Mutating a minibinder against a helix-turn-helix transcriptional regulator

The target is a helix-turn-helix transcriptional regulator from Alphaproteobacteria.

Target sequence: MGSPMLEPTIARRPNDCPAEDWLGFLGHRWNALVLWHLSGGPKRYSELLALLPRISPKVLTERLAGMTARGLARRDETNTYPREVTYSLTAQGEALRCLLSDLYDWAAVVAQEDSATFRVKDEPTR

Starting binder sequence: MPKKLTVKFSENASPEVRRAAEFLAELMNEALKRSESERAYKLAQRFLNFFIDFAEAVDESRKNQ

Modelled complex:
Amino acid sequence: MGSPMLEPTIARRPNDCPAEDWLGFLGHRWNALVLWHLSGGPKRYSELLALLPRISPKVLTERLAGMTARGLARRDETNTYPREVTYSLTAQGEALRCLLSDLYDWAAVVAQEDSATFRVKDEPTR
Amino acid sequence: MPKKLTVKFSENASPEVRRAAEFLAELMNEALKRSESERAYKLAQRFLNFFIDFAEAVDESRKNQ
């Protein structure tokens, strides 16, 4: 059974929801930066190492495998010689990247508009 | 019972990133007050940390001149 590529939320799994698994994984160091750098287009493994100079190769490999297993990234090998491995965002990974960018932009605007008073209101209308 | 989320920035986080992250943390803290789950707190903290790292990367990219 092939899932559509845009079937990100599946809330019927018994032991935990997919969001919990993803947030537990994404909260590990480096994942935000890996996601960000993949958003600029396909990257070779060596390019990602260069963009993240303090990450160890073992950690980068683990982060990419985790993103791939969760459907956020995909790994491709080129037909060229020598063969190269590249990583890129899937449609789901790109959607997440867009949501995060929009969330940042929205939050920055609201915070600039005295967001400190924004949340206060409530009250029951009689 | 619900704990407050911690907001940690890199040394060079811009004012925009700081404001956005603090605003989002306050929204999430209000929601956590009503929910009170230790699991919800842990997930929210993980997301906030991830969001901050992502926002700093976006901001740094936009400021490269």

All structures and effects on binding here are computed by a model rather than measured.

1. The starting design is the current lead. Its R19 touches target A111, and its F50 lies against target L26, N31, A32 and L100. True or false: R19->Q/F50->M is predicted to favor binding? Result: False; predicted binding is about the same, and the lead stays. The mutant's placement on the target is uncertain, so contacts cannot explain the tie.

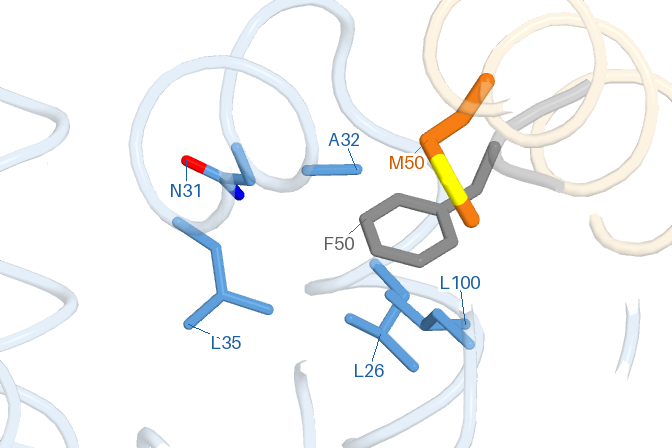
Binder F50->M near target L26, A32 and L100, with the old side chain gray, the new one orange and target residues blue. Dashes in these pictures mark polar contacts in a single prediction; the text goes by what most predictions agree on, which may be fewer bonds.

2. Binder F23 covers target W106, A107, V110, A111 and F118. Binder V17 touches target Y104, A57 touches target W36, and E30 has no steady partner. Can you tell me if V17->E/F23->S/E30->V/A57->I compromises binding? Result: Yes, predicted binding is compromised. No reliable pose emerges, but a small, polar serine may leave the hydrophobic patch beneath F23 uncovered.

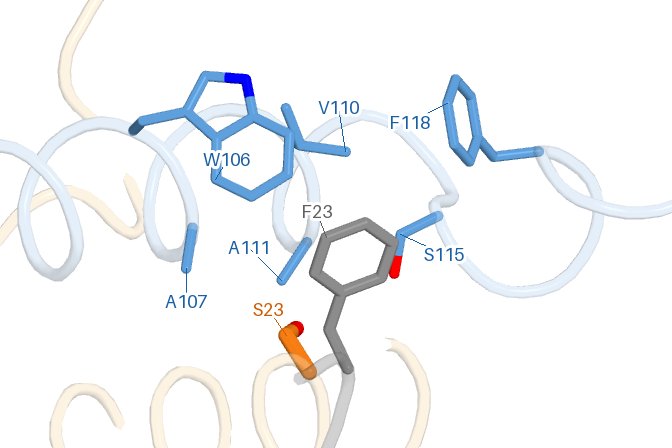
Binder F23->S, overlaid on the lead's pose, near target W106, V110 and F118.

3. Binder E26 grazes target R119, A55 touches target Y104, and F50 sits by target L26, N31, A32 and L100. Frankly, is E26->S/F50->Y/A55->M bad news for binding? Result: No, good news: predicted binding rises sharply, and this becomes the current lead. S26 has no steady contact, Y50 lies against target G27, H28 and R29, and M55 meets target Y104. Binder F51, D53 and F54 gain target L100, L33 and A32 respectively, while F54 loses target L35 and R97, and A57 loses its packing on target W36. The binder's second helix seems to resettle, and methionine may cover Y104 better than alanine, but no mutation can be credited alone.

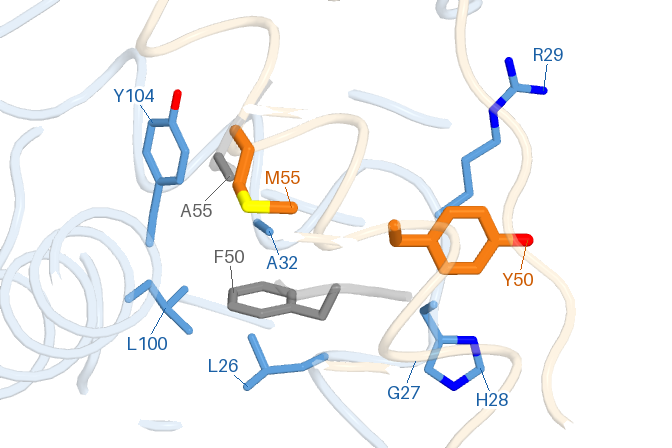
Binder F50->Y/A55->M with target G27, H28, R29 and Y104.

4. Binder Y50 touches target G27 through R29, M55 touches target Y104, and S61 touches target W36; binder R34 has no regular partner. Would R34->D/Y50->G/M55->A/S61->A count as affinity maturation? Result: No, it greatly erodes predicted affinity. The pose is unresolved, though shrinking three contacting side chains plausibly removes packing, and glycine tends to weaken a helix.

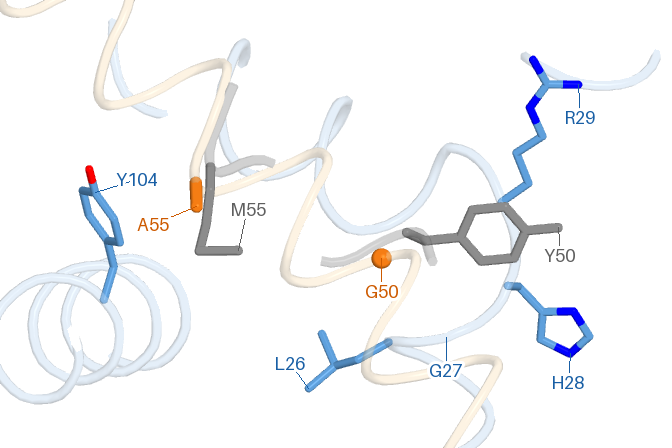
Binder Y50->G/M55->A with target G27, H28, R29 and Y104.

5. Binder L43 rests on target L23, Y50 on target G27 through R29, and M55 on target Y104; binder K4 makes no lasting contact. True or false: K4->R/L43->I/Y50->S/M55->A would favor binding over the current lead? Result: False; it is predicted to disfavor binding strongly, and yields no dependable pose. Sharing M55->A with mutant 4 makes the lost methionine a suspect, although both also alter position 50.

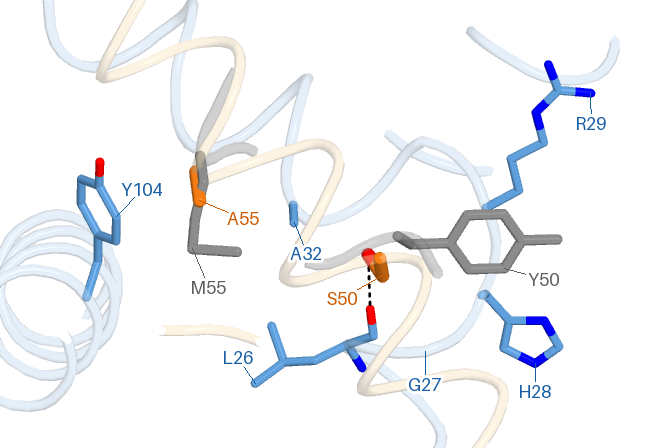
Binder Y50->S/M55->A with target L26, G27, H28 and Y104.

6. Binder F23 contacts target W106, A107 and V110, L24 contacts target L103 and A107, F47 contacts target L26, and A57 brushes target L33 and W36. Does F23->H/L24->F/F47->M/A57->V compromise binding? Result: Yes, modelled binding is badly compromised. The new contacts are uncertain; adding polarity at 23 while reshaping the other hydrophobic side chains may spoil the fit.

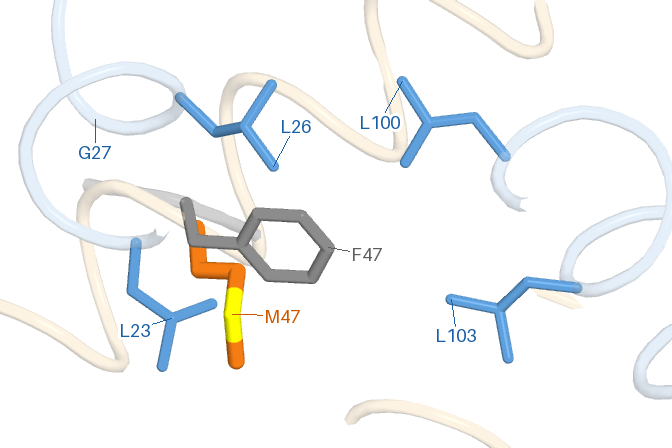
Binder F47->M, overlaid on the lead's pose, near target L23, L26 and L100.

7. Binder F51 nestles against target L100, L103 and Y104, and V58 spans target W36 and Y104. Honestly, is F51->L/V58->D bad news? Result: Yes, predicted binding suffers greatly. The model settles on no clear pose. Burying aspartate's charge between aromatic rings would probably be costly, and leucine may underfill the space F51 occupies.

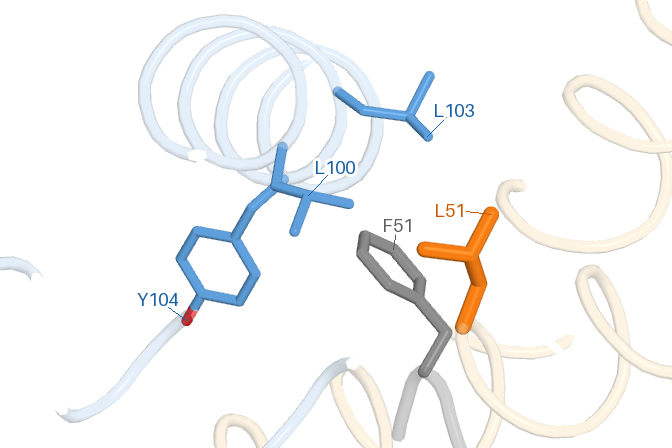
Binder F51->L with target L100, L103 and Y104.

8. Binder L27 leans on target W106, while binder M55 meets target Y104 and loop residue S14 just reaches it. Would S14->A/L27->I/M55->L be an affinity-maturing change? Result: No, computed affinity falls steeply. There is no trustworthy pose to explain it. These swaps look conservative, but isoleucine branches nearer the backbone than leucine, and leucine lacks methionine's reach, so shape may matter.

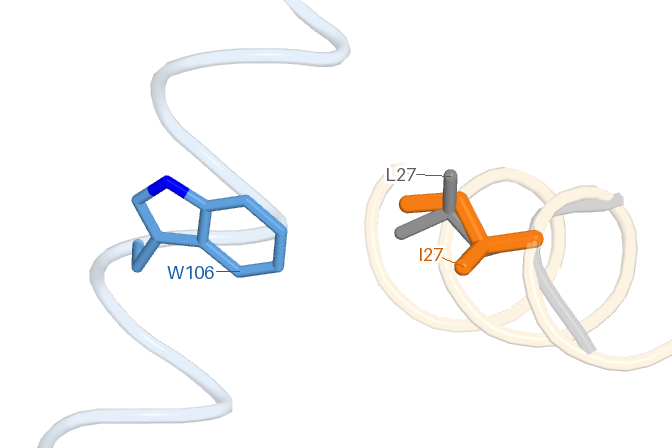
Binder L27->I, overlaid on the lead's pose, beside target W106.

9. Binder R46 touches target G27 and hydrogen-bonds to its backbone, while Y50 lies along target G27 through R29. True or false: R46->D/Y50->S would favor binding? Result: True; predicted binding improves, and this becomes the current lead. Both new residues touch target G27, and S50 hydrogen-bonds to the backbone of target L26. Binder A57 regains target W36, while binder L43 and D59 lose packing on target L23 and Y104 respectively. Short polar side chains may suit the accessible backbone around a glycine. Mutant 5 also carries Y50->S, so the accompanying mutations evidently matter.

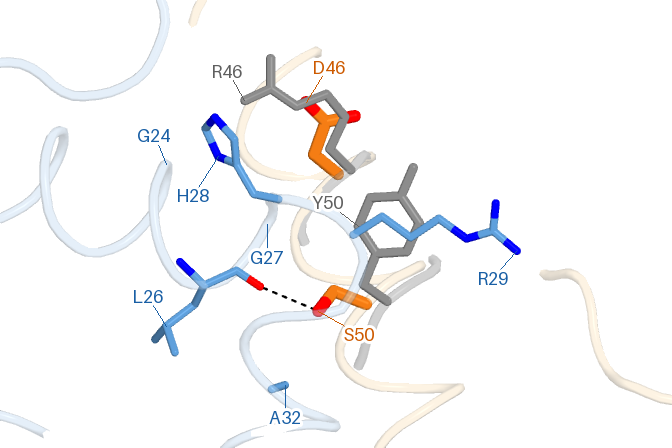
Binder R46->D/Y50->S with target G24, L26, G27 and H28.

10. Binder L24 touches target A107, R39 forms a salt bridge with target E20, and M55 touches target Y104. Can you say whether L24->I/R39->V/M55->H compromises binding? Result: Yes, predicted binding is severely compromised. The pose is in doubt, but valine cannot keep the salt bridge, and the more polar histidine may replace methionine poorly.

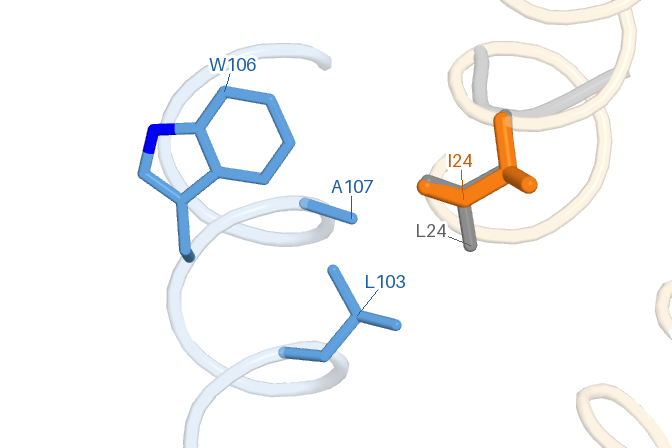
Binder L24->I, overlaid on the lead's pose, near target L103, W106 and A107.

11. Binder L43 touches target E20, V58 touches target W36 and Y104, and S61 also meets W36; binder M1 has no steady partner. Is M1->Q/L43->K/V58->K/S61->A bad news for binding? Result: Yes, predicted binding drops a long way. K43 and K58 form salt bridges with target E20 and D105 respectively, yet binder R62 loses its own bridge to D105, and A61 only skims target W36. The new charge pairs may not repay the lost one and the cost of putting lysine among aromatic rings.

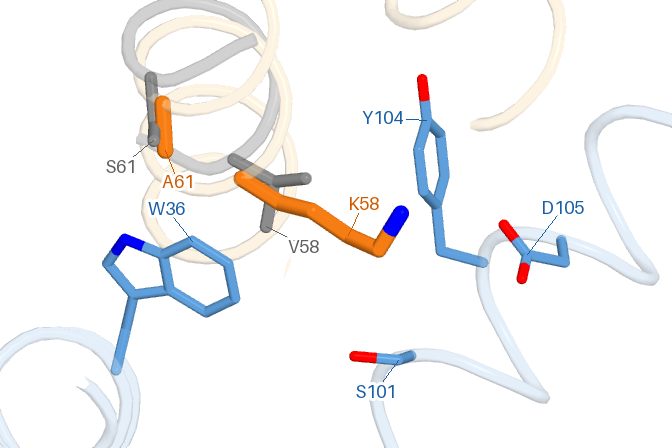
Binder V58->K/S61->A with target W36, Y104 and D105.

12. Binder R19 grazes target A111 and Q112, A20 fits against target Y104, A107 and A108, and D53 touches target L33. Binder F54 sits among target A32, W36, R97, L100 and S101. Would R19->L/A20->W/D53->F/F54->Y mature affinity? Result: No, expected affinity erodes heavily, with no convincing pose. Tryptophan in alanine's snug position is a likely source of crowding, though it is not tested alone.

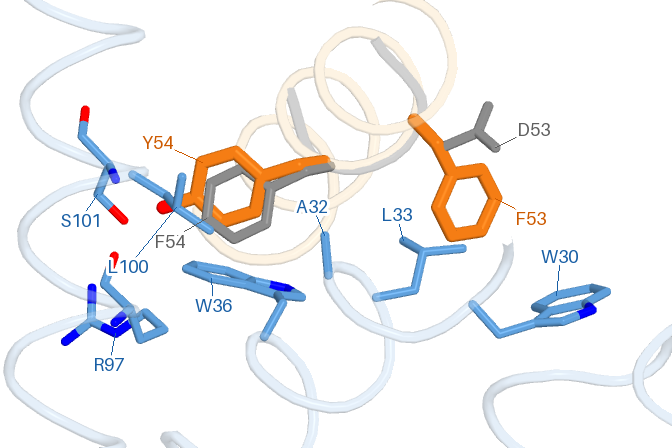
Binder D53->F/F54->Y, overlaid on the lead's pose, near target L33, W36 and L100.

13. Binder F54 and S61 both contact target W36, R39 pairs with target E20, and R19 brushes target A111 and Q112. True or false: R19->N/R39->K/F54->W/S61->L would favor binding? Result: False; predicted binding is much weaker. The arrangement is uncertain, but as in mutant 12, the site around F54 may not accept a larger side chain.

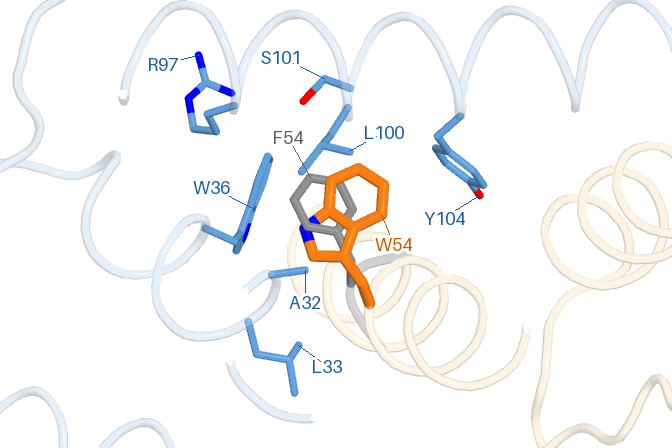
Binder F54->W with target A32, W36, R97 and L100.

14. Binder D46 touches target G27, F51 touches target L100, L103 and Y104, and D53 touches target L33. Does D46->H/F51->L/D53->N compromise binding? Result: Yes, computed binding is far poorer, and the new contacts cannot be read reliably. F51->L also appears in mutant 7, which suggests, without isolating it, that the ring matters.

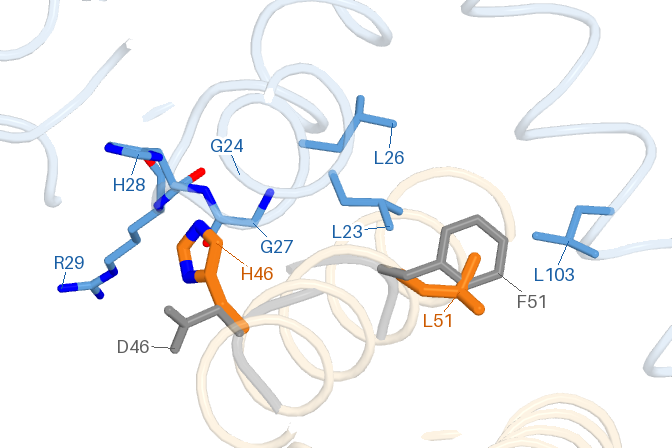
Binder D46->H/F51->L, overlaid on the lead's pose, near target L23, G27 and L103.

15. Binder F23 covers target W106, A107, V110 and A111, L43 touches target E20, and S61 touches target W36; binder R34 has no stable contact. Plainly put, is F23->Y/R34->E/L43->I/S61->A bad news? Result: No, it is neutral news: predicted binding hardly moves, and the lead stays. Y23 keeps that target patch except A107, I43 touches target E20 and L23, and A61 still meets target W36. Largely preserved packing probably explains the tie.

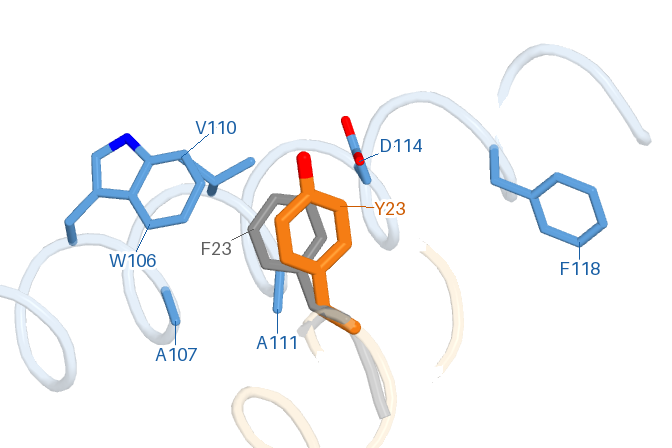
Binder F23->Y with target W106, A107, V110 and A111.

16. Binder F23 covers the same patch, R19 skims target A111 and Q112, and D53 touches target L33; binder S26 has no steady partner. Would R19->Y/F23->H/S26->W/D53->T be considered affinity-maturing? Result: No, predicted affinity is greatly reduced, and the pose is unclear. As in mutant 6, histidine at 23 may be too polar for its surroundings, though the other mutations could be responsible.

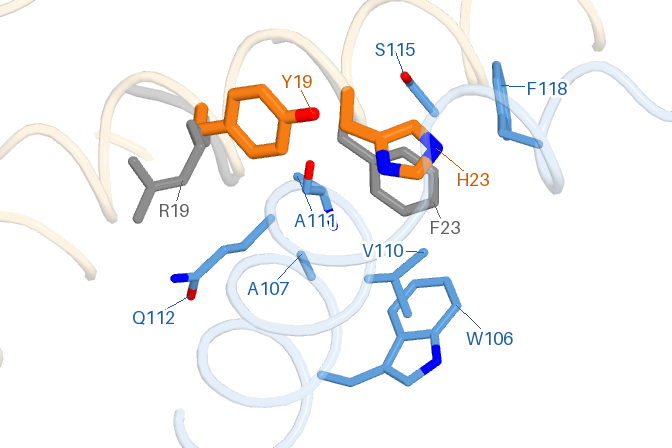
Binder R19->Y/F23->H, overlaid on the lead's pose, near target W106, A111 and Q112.

17. Binder F23 lies on the patch around target W106, L43 touches target E20, M55 touches target Y104, and D59 hydrogen-bonds to that tyrosine. True or false: F23->E/L43->I/M55->L/D59->E would favor binding? Result: False; it strongly disfavors binding in the model, which finds no firm pose. Charge on a hydrophobic patch and another loss of M55 are plausible causes.

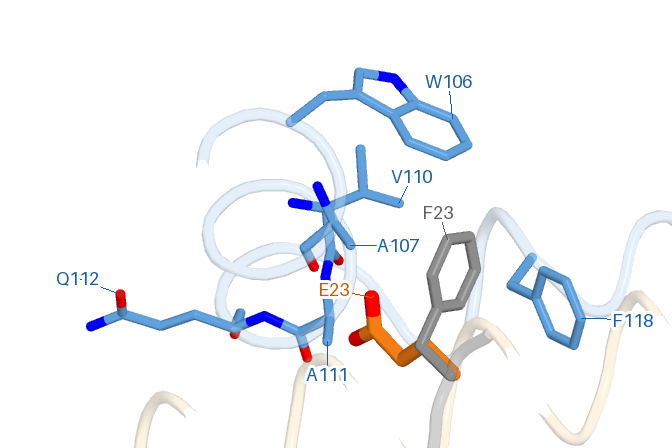
Binder F23->E, overlaid on the lead's pose, near target W106, V110 and F118.

18. Binder E16 just reaches target Y104 and A108, F23 covers target W106, A107, V110 and A111, and L43 touches target E20; binder V7 has no steady contact. Can you tell me if V7->L/E16->R/F23->V/L43->I compromises binding? Result: It doesn't; predicted binding strengthens, and this becomes the current lead. R16 lies against target Y104 and A108, hydrogen-bonds to Y104 and forms a salt bridge with target D105. V23 gives up target W106 but keeps the rest, I43 adds target L23, and binder L24 gains target L103. Reversing a negative charge near D105 is an attractive explanation, though nothing isolates it.

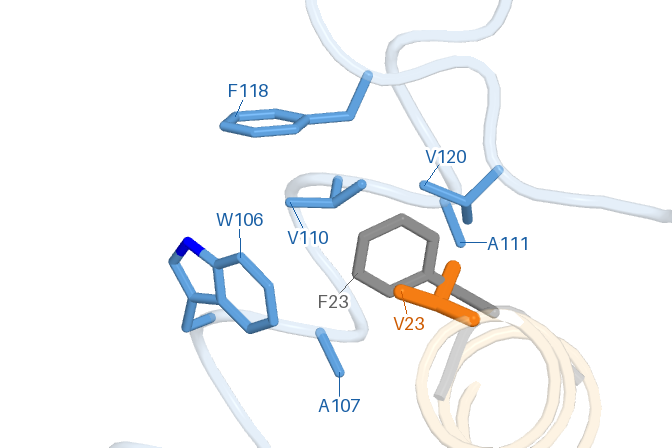
Binder F23->V with target W106, A107, V110 and A111.

19. Binder V23 touches target A107, V110 and A111, L24 touches target L103 and A107, and F47 touches target L23 and L26; binder E30 has no regular partner. Frankly, is V23->I/L24->I/E30->L/F47->V bad news? Result: Yes, predicted binding suffers badly. I23, I24 and V47 keep those partners, I23 adds target W106, V47 adds target G27, and binder F54 loses target R97. These contacts do not explain so large a fall. Valine may underfill F47's space, and L24->I also occurs in mutant 10.

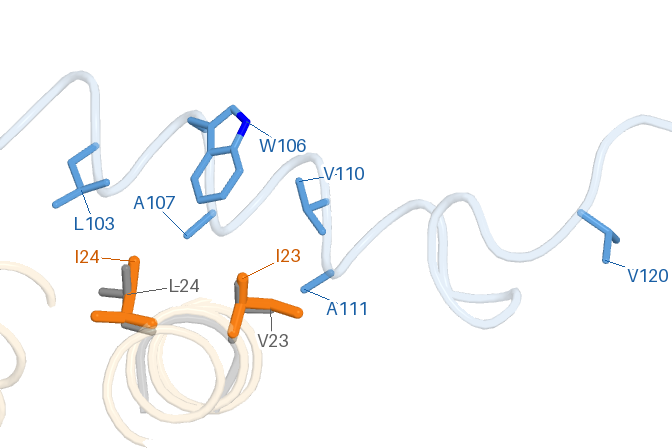
Binder V23->I/L24->I with target L103, W106, A107 and V110.

The best design is mutant 18, predicted to bind far better than the start. It accumulates the changes from mutants 3, 9 and 18, amounting to V7->L/E16->R/F23->V/E26->S/L43->I/R46->D/F50->S/A55->M.

Final sequence: MPKKLTLKFSENASPRVRRAAEVLASLMNEALKRSESERAYKIAQDFLNSFIDFMEAVDESRKNQ

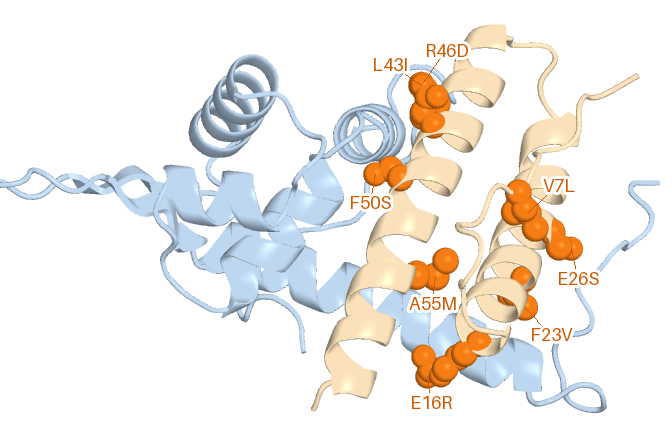
The final complex, with the target pale blue, the binder pale orange and side chains that differ from the start as orange spheres.

What does this target want from a binder? The predictions favor a closely fitted hydrophobic face spread over two helices. On the second, binder F51, F54, M55 and V58 cover target W36, L100, L103 and Y104, while I43 and F47 meet target L23 and L26. On the first, binder V17, the small A20, L24 and L27 follow the target helix from L103 to A108. Binder position 23 accommodates phenylalanine, tyrosine or valine, so it appears to need nonpolar surface more than a ring.

Around that face, the predictions favor matched polar groups: binder R16 and R62 with target D105, binder R39 with target E20, binder D59 with target Y104, and the short D46 and S50 beside the target backbone at L26 and G27.

They disfavor mutants with charge at binder position 58, serine, histidine or glutamate at 23, extra bulk at 20 or 54, smaller side chains at 47 or 51, or the tested replacements for L24 and M55. Because every mutant combines mutations, each of these single-position preferences remains an inference.